# Designing a nanobody against an ArsR-type helix-turn-helix protein

The target is an HTH arsR-type domain-containing protein from Micromonosporaceae.

Target sequence: MHERPSGTPPAAETTFALAGAFRALGDPVRLRLLSMIAGAPGGEICVCDLTPAFDLSGPTISHHLRTLREAGLVEAERRASWVYYRPRPEALHRLAEFLQAAEDATSATVH

Starting nanobody (numbered sequentially, not by an antibody scheme): QVQLQESGGGLVQPGGSLRLSCAASGTTIKNANLGWYRQAPGKERELVASIFLGDLASYAESVEGRFTISRDNVKNTLYLQMNSLKPEDTAMYYCRDWNTDSWGQGTQVTVSS

Backbone model:
Amino acid sequence: MHERPSGTPPAAETTFALAGAFRALGDPVRLRLLSMIAGAPGGEICVCDLTPAFDLSGPTISHHLRTLREAGLVEAERRASWVYYRPRPEALHRLAEFLQAAEDATSATVH
Amino acid sequence: QVQLQESGGGLVQPGGSLRLSCAASGTTIKNANLGWYRQAPGKERELVASIFLGDLASYAESVEGRFTISRDNVKNTLYLQMNSLKPEDTAMYYCRDWNTDSWGQGTQVTVSS
Repeated sequence: MHERPSGTPPAAETTFALAGAFRALGDPVRLRLLSMIAGAPGGEICVCDLTPAFDLSGPTISHHLRTLREAGLVEAERRASWVYYRPRPEALHRLAEFLQAAEDATSATVH
Repeated sequence: QVQLQESGGGLVQPGGSLRLSCAASGTTIKNANLGWYRQAPGKERELVASIFLGDLASYAESVEGRFTISRDNVKNTLYLQMNSLKPEDTAMYYCRDWNTDSWGQGTQVTVSS
């Protein structure tokens, strides 16, 4: 009975994973890619539809998408010659929770 | 039914300014991925400016520093403020909503000396 069944993760492991996700978003292109993927009609978007929205090469876009996927922020699925990306809502939720907690701490004096 | 309606185009002299509007109905533009495209006669449609989550903006190199994209969530309207206009800015301007895969009908901007 090392960990409580409360669902609280180990602080060190959670910190590494969270920091990795923030590092992946610390880039203007990857912020735009996440925005596009998260807002995509039908909940997913083909790389073929992402690439024209940027003034960057296909390989550069693919490298950025791999960075987001390896950080657990998005997932990819290959369908024949096409690759589709979707957001991972649970990962985005963890980032939002951390930022919200930080904001709440600074707003404690509103009353 | 999503509809996007552009307005604010017209004839203007070089160095002048125009503000384009894109009124949206059937969708909320808050946090939407939106953009302005333009198409000059005989040219391909090109992305000019875009706005993303958190009102982050991106611009084509040819318009950076002269154009400003913004949105009014109360009026549900996207804007493009165009300053220091040049003859090469002459084009039909379209708004785009990537979240709904929608286009407006366009508004003409003509910059002539």

All structures and outcomes here are computed rather than measured, so every statement about binding is a prediction.

## 1. S50G

With S50G, in the binder's CDR2, the modelled interface improves. Neither Ser50 nor its replacement keeps up any contact with the target, so the contacts do not explain the gain. Glycine may give neighbouring side chains more room or let the backbone settle differently. Gly50 is carried forward.

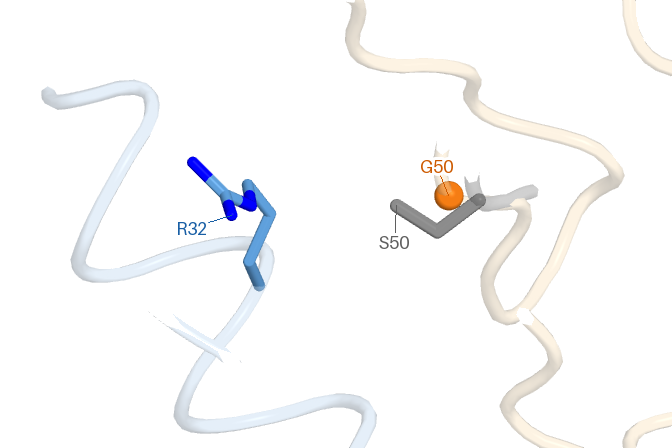
Close-up of S50G with target Arg32, showing the old side chain in gray, the new one in orange and the target in blue. In every panel, a dashed line is a polar contact in that particular model; the text follows the consensus of the predictions, so the two can differ.

## 2. F52A

The CDR2 substitution F52A brings a large predicted loss. The binder's Phe52 lies against Arg32, Ser35 and Met36 on a target helix, and with alanine there the nanobody can no longer be placed reliably. A methyl group probably covers too little of the surface that the ring spans. Phe52 stays.

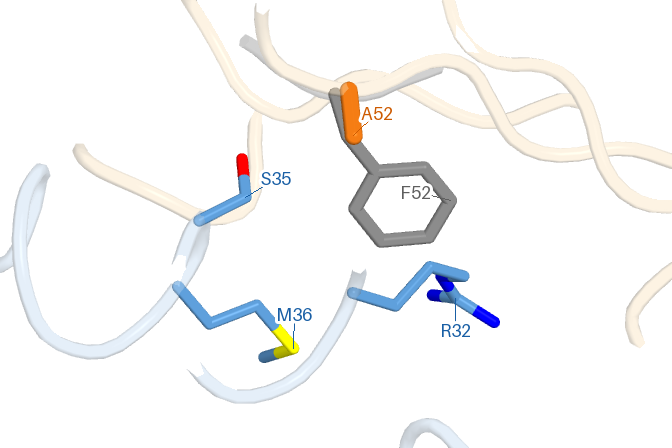
F52A, shown with target Arg32, Ser35 and Met36.

## 3. F52Y

F52Y leaves the modelled interface essentially unchanged. Tyrosine keeps the ring against target Arg32 and Ser35 and adds a hydrogen bond to Arg32, but the packing with Met36 is lost. The new bond and the lost contact may roughly cancel. The best design so far keeps Phe52.

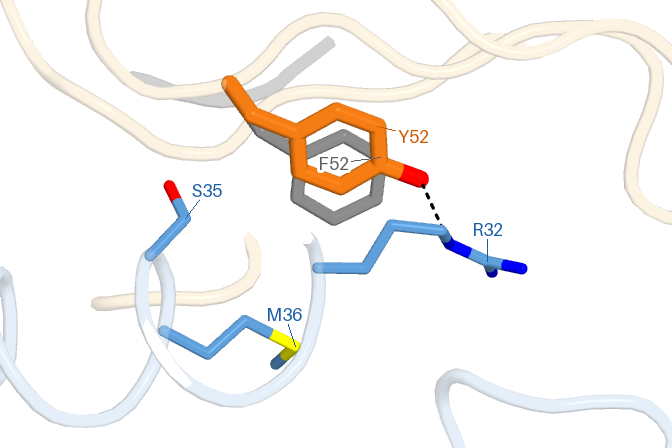
F52Y beside target Arg32, Ser35 and Met36.

## 4. N33Y

After N33Y, in CDR1, the modelled interface deteriorates sharply. The binder's Asn33 hydrogen-bonds to both the side chain and the backbone of target Ser35, while resting against Ser35 and Met36. The tyrosine variant has no dependable binding arrangement. Its long, rigid side chain probably cannot reproduce the close polar fit of a short amide, and Asn33 is retained.

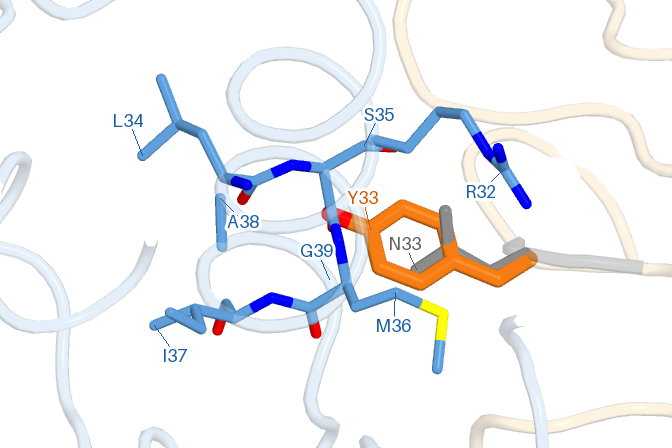
N33Y laid onto the earlier design's pose, with the target stretch from Leu34 to Gly39 and nearby Arg32.

## 5. L53G

The CDR2 variant L53G is predicted to bind far worse. The binder's Leu53 touches target Ser35 and hydrogen-bonds to it through the main chain, whereas the glycine variant's position on the target is uncertain. Glycine has the same main-chain groups, so the leucine side chain seems to matter, perhaps by supplying packing and steadying the loop. Leu53 stays.

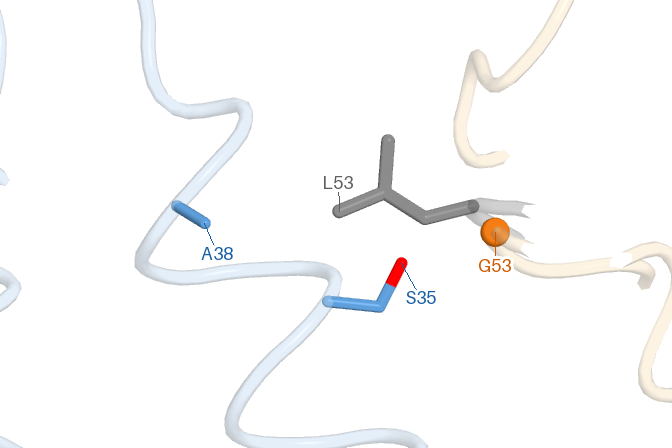
L53G near target Ser35 and Ala38.

## 6. F52I

F52I causes a large predicted loss. Phe52's contacts with target Arg32, Ser35 and Met36 give way to a complex that cannot be modelled with confidence. Isoleucine is hydrophobic, but it is shorter and branches next to the backbone. Together with the alanine and tyrosine results, this suggests that the site needs a broad, flat ring. The substitution is dropped.

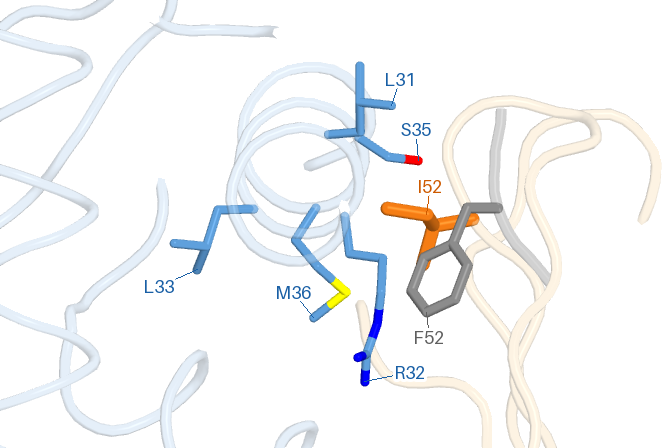
F52I superimposed on the earlier design's pose, with target residues including Arg32, Ser35 and Met36.

## 7. S58D

With S58D, in CDR2, the design is predicted to bind worse. The binder's Ser58 sits against target Arg32, and aspartate forms a salt bridge with that arginine. The pairing looks attractive, but a carboxylate is larger than a hydroxyl and costly to strip of water, and those costs may outweigh the attraction. Ser58 is kept.

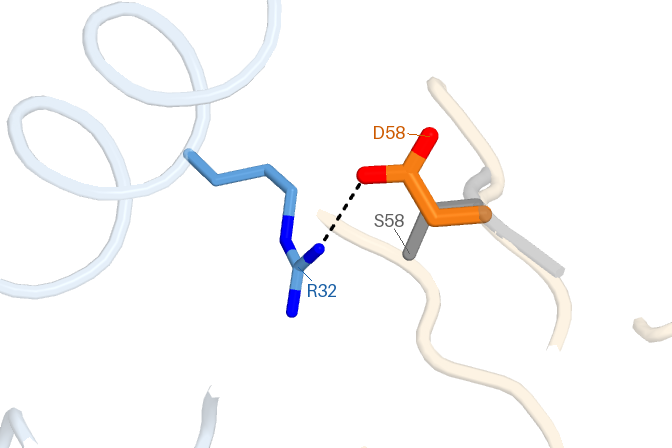
S58D next to target Arg32.

## 8. N99E

The modelled interface deteriorates greatly with N99E, in CDR3. In the best design so far, Asn99 hydrogen-bonds to the backbone of target Gly39; with glutamate, no trustworthy complex emerges. An amide can donate a hydrogen bond to a backbone carbonyl, whereas a carboxylate cannot, which may explain the loss along with the extra length. Asn99 remains.

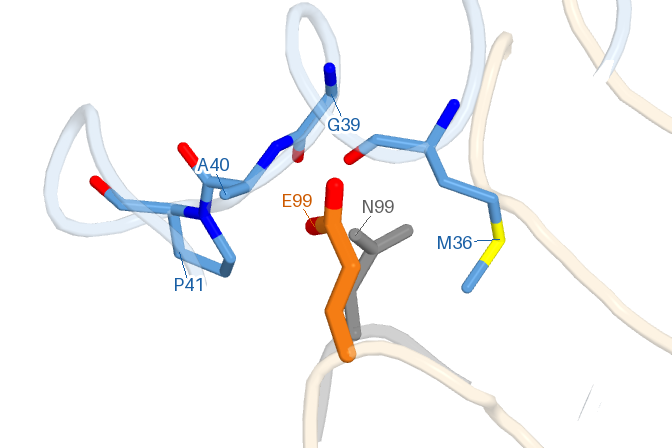
N99E laid onto the earlier design's pose, with target Met36, Gly39, Ala40 and Pro41.

## 9. R96F

A large predicted loss follows R96F, at the base of CDR3. The binder's Arg96 has no lasting contact with the target, yet the phenylalanine variant lacks a well-defined placement. No lost contact accounts for this. Arginine may support the loop that carries the binder's Trp98 and Asn99, and it stays in the design.

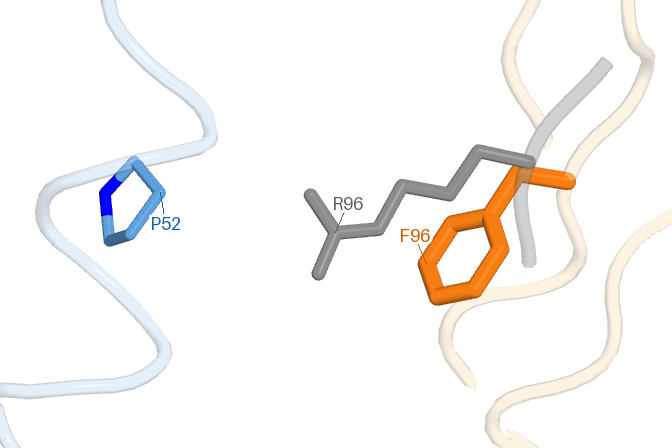
R96F, shown with target Pro52.

## 10. S58L

The S58L variant is predicted to bind much worse. Where the binder's Ser58 fits against target Arg32, leucine leaves the whole binding arrangement in doubt. Since aspartate is also unfavourable, there may be little room for a larger side chain here, and leucine offers the arginine no polar partner. Serine is retained.

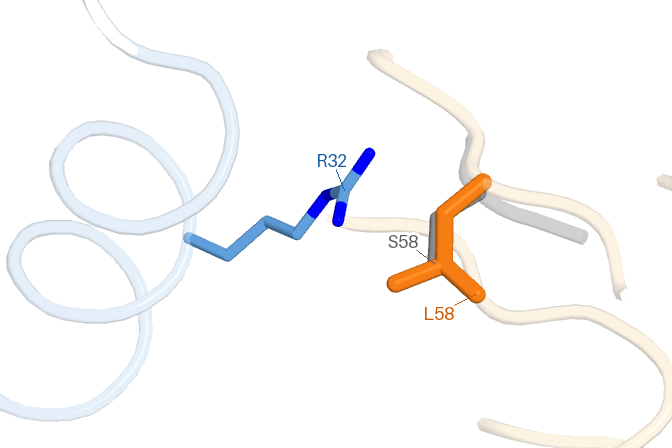
S58L beside target Arg32.

## 11. G54L

G54L, in CDR2, gives a predicted gain. Neither glycine nor leucine at this position contacts the target consistently, but elsewhere in the loop the binder's Ser58 gains a hydrogen bond to target Arg32. Replacing a flexible glycine may favour a loop shape that presents Ser58 better. Leu54 joins Gly50 in the best design so far.

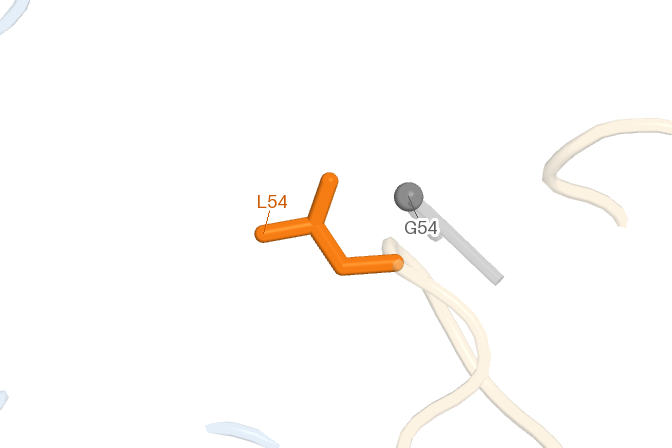
Close-up of G54L, with no target residue near enough to be drawn.

## 12. S58A

On S58A, the modelled interface deteriorates. Alanine still touches target Arg32, but the hydrogen bond that the binder's Ser58 now makes is gone. The two residues differ only by a hydroxyl, so that group appears useful and small size alone insufficient. Ser58 stays.

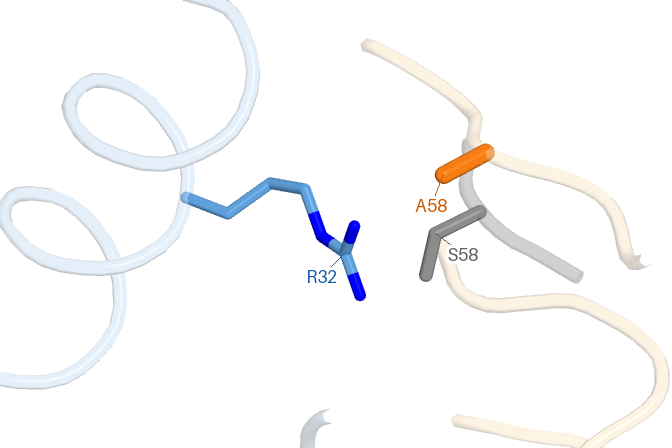
S58A with target Arg32.

## 13. L56M

The CDR2 variant L56M is predicted to bind better. In the best design so far, Leu56 only grazes target Leu31, whereas methionine settles against both Leu31 and Arg32. Its unbranched, flexible side chain probably reaches farther along the helix, where leucine and the carbon stem of arginine can offer nonpolar surface. Met56 is carried forward with Gly50 and Leu54.

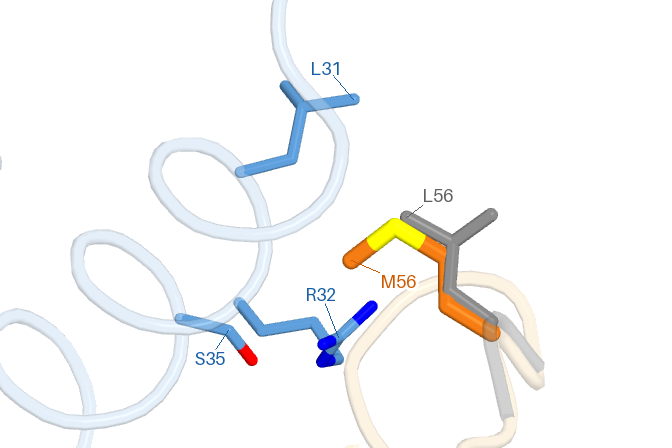
L56M near target Leu31, Arg32 and Ser35.

## 14. W98Y

W98Y, in CDR3, makes no appreciable difference to predicted binding. The binder's Trp98 rests on target Met36 and Ala53, and tyrosine contacts the same residues. Either aromatic side chain seems able to cover this nonpolar patch. With no gain from the exchange, Trp98 is kept.

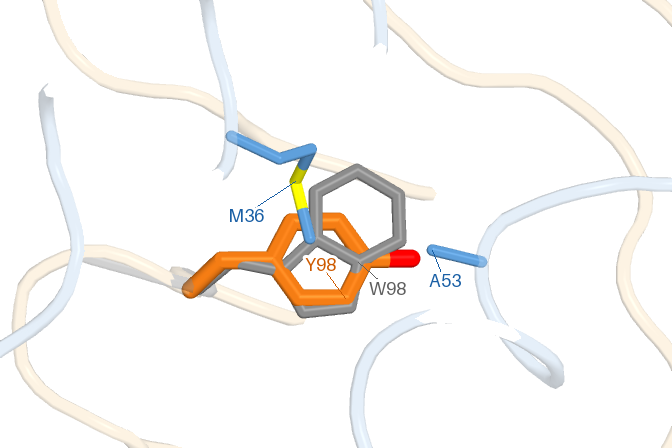
W98Y alongside target Met36 and Ala53.

## 15. L53D

L53D produces a large predicted loss. The binder's Leu53 provides packing and a main-chain hydrogen bond at target Ser35, but the aspartate variant cannot be positioned with any certainty. As with glycine, the nonpolar bulk of leucine is missing, and a charge near the interface may add a further penalty. The substitution is discarded.

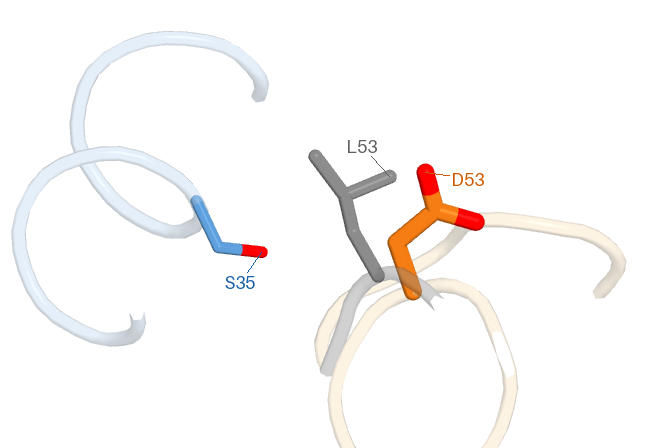
L53D placed on the earlier design's pose, with target Ser35.

## 16. N33L

With N33L, the design is predicted to bind far worse, and its placement on the target becomes unreliable. Leucine is similar in shape to asparagine, but its side chain cannot make the hydrogen bonds that the binder's Asn33 forms with target Ser35. Read alongside the tyrosine result, this suggests that the position needs both compact size and polar groups. Asn33 stays.

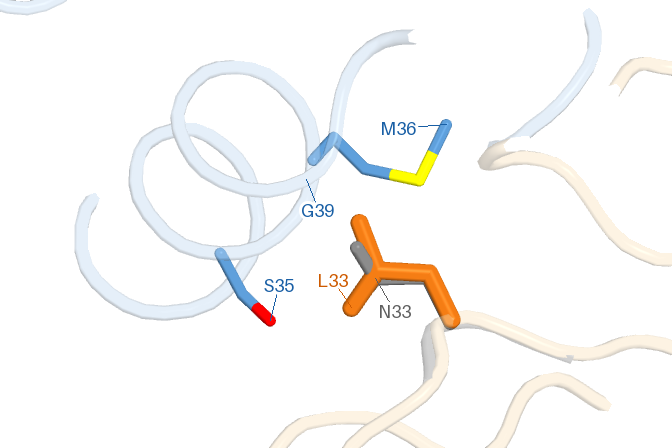
N33L overlaid on the earlier design's pose, with target Ser35, Met36 and Gly39.

## 17. L53Y

The modelled interface deteriorates markedly with L53Y. Tyrosine preserves the main-chain hydrogen bond and the packing at target Ser35, and it also reaches Ala38, so the contacts do not explain the loss. Since glycine and aspartate also fare badly, the position may need a nonpolar side chain of about leucine's size. Leu53 is retained.

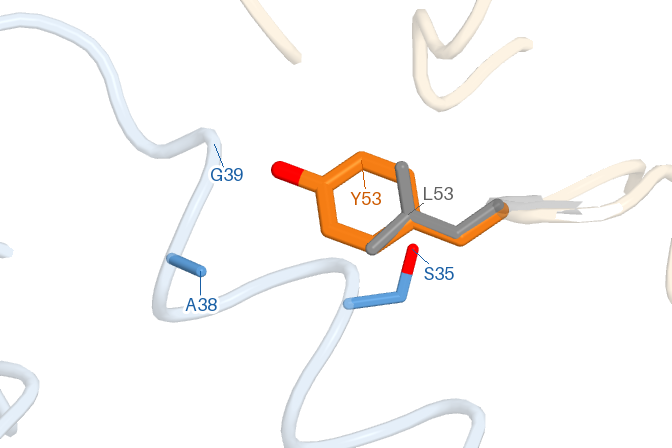
L53Y near target Ser35, Ala38 and Gly39.

## 18. S58V

S58V leads to a large predicted loss. Like serine, valine touches target Arg32, but the binder's framework residue Leu47 loses its contact with target Phe54. The branched side chain may shift how the nanobody sits, and it has no hydroxyl to offer the arginine. Ser58 remains in place.

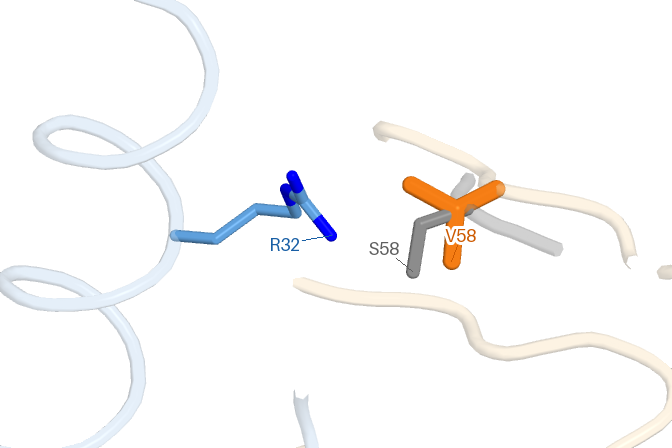
S58V next to target Arg32.

## 19. F52E

The F52E variant is predicted to bind much worse. The binder's Phe52 covers target Arg32, Ser35 and Met36, while glutamate yields no convincing complex, even with an oppositely charged arginine nearby. This fits the other substitutions here, of which only the aromatic one is tolerated. Phe52 is kept.

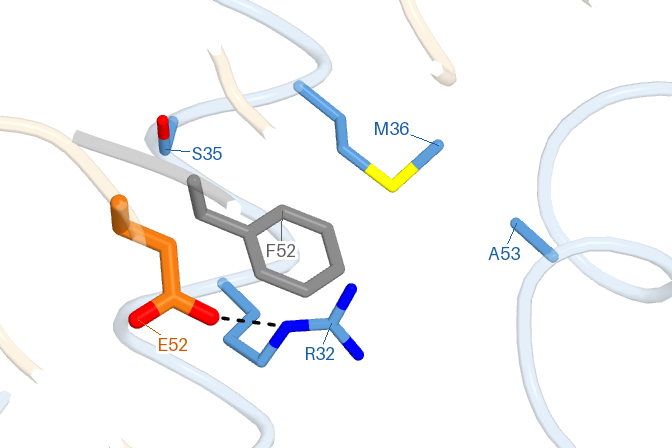
F52E with target Arg32, Ser35, Met36 and Ala53.

## The final design

The best design overall combines S50G, G54L and L56M, all in CDR2. It is predicted to bind far better than the starting nanobody, and its interface is modelled with confidence.

Final sequence: QVQLQESGGGLVQPGGSLRLSCAASGTTIKNANLGWYRQAPGKERELVAGIFLLDMASYAESVEGRFTISRDNVKNTLYLQMNSLKPEDTAMYYCRDWNTDSWGQGTQVTVSS

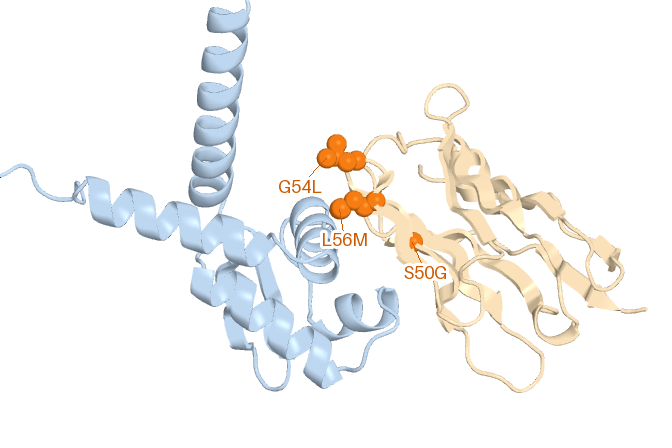
The whole final complex, with the target in pale blue, the binder in pale orange and the side chains that differ from the start as orange spheres.

## What this target wants from a binder

The predictions favour a binder centred on the target helix bearing Leu31, Arg32, Ser35 and Met36. At its core, they call for a compact amide at binder position 33 to hydrogen-bond with Ser35, an aromatic ring at 52 to lie across the helix, and leucine at 53 to sit against Ser35. Methionine at 56 extends the packing to Leu31 and Arg32. Position 58 does best with a small, polar serine beside Arg32, although the final model shows only packing there.

In CDR3, the predictions accept tryptophan or tyrosine at 98 against target Met36 and Ala53, and prefer asparagine to glutamate at 99 beside Gly39. The framework contributes too: binder Tyr37 hydrogen-bonds to the backbone of target Pro52, and binder Leu47 rests on target Ala53 and Phe54, though neither binder position is varied. Gly50, Leu54 and Arg96 are favoured without steady target contacts, possibly because they shape the loops.

The predictions argue against removing the ring at 52, replacing Asn33 or Leu53, enlarging position 58 or removing its hydroxyl, and introducing acidic side chains at 52, 53, 58 or 99. On this surface, a close fit appears to matter more than an added salt bridge or an extra contact.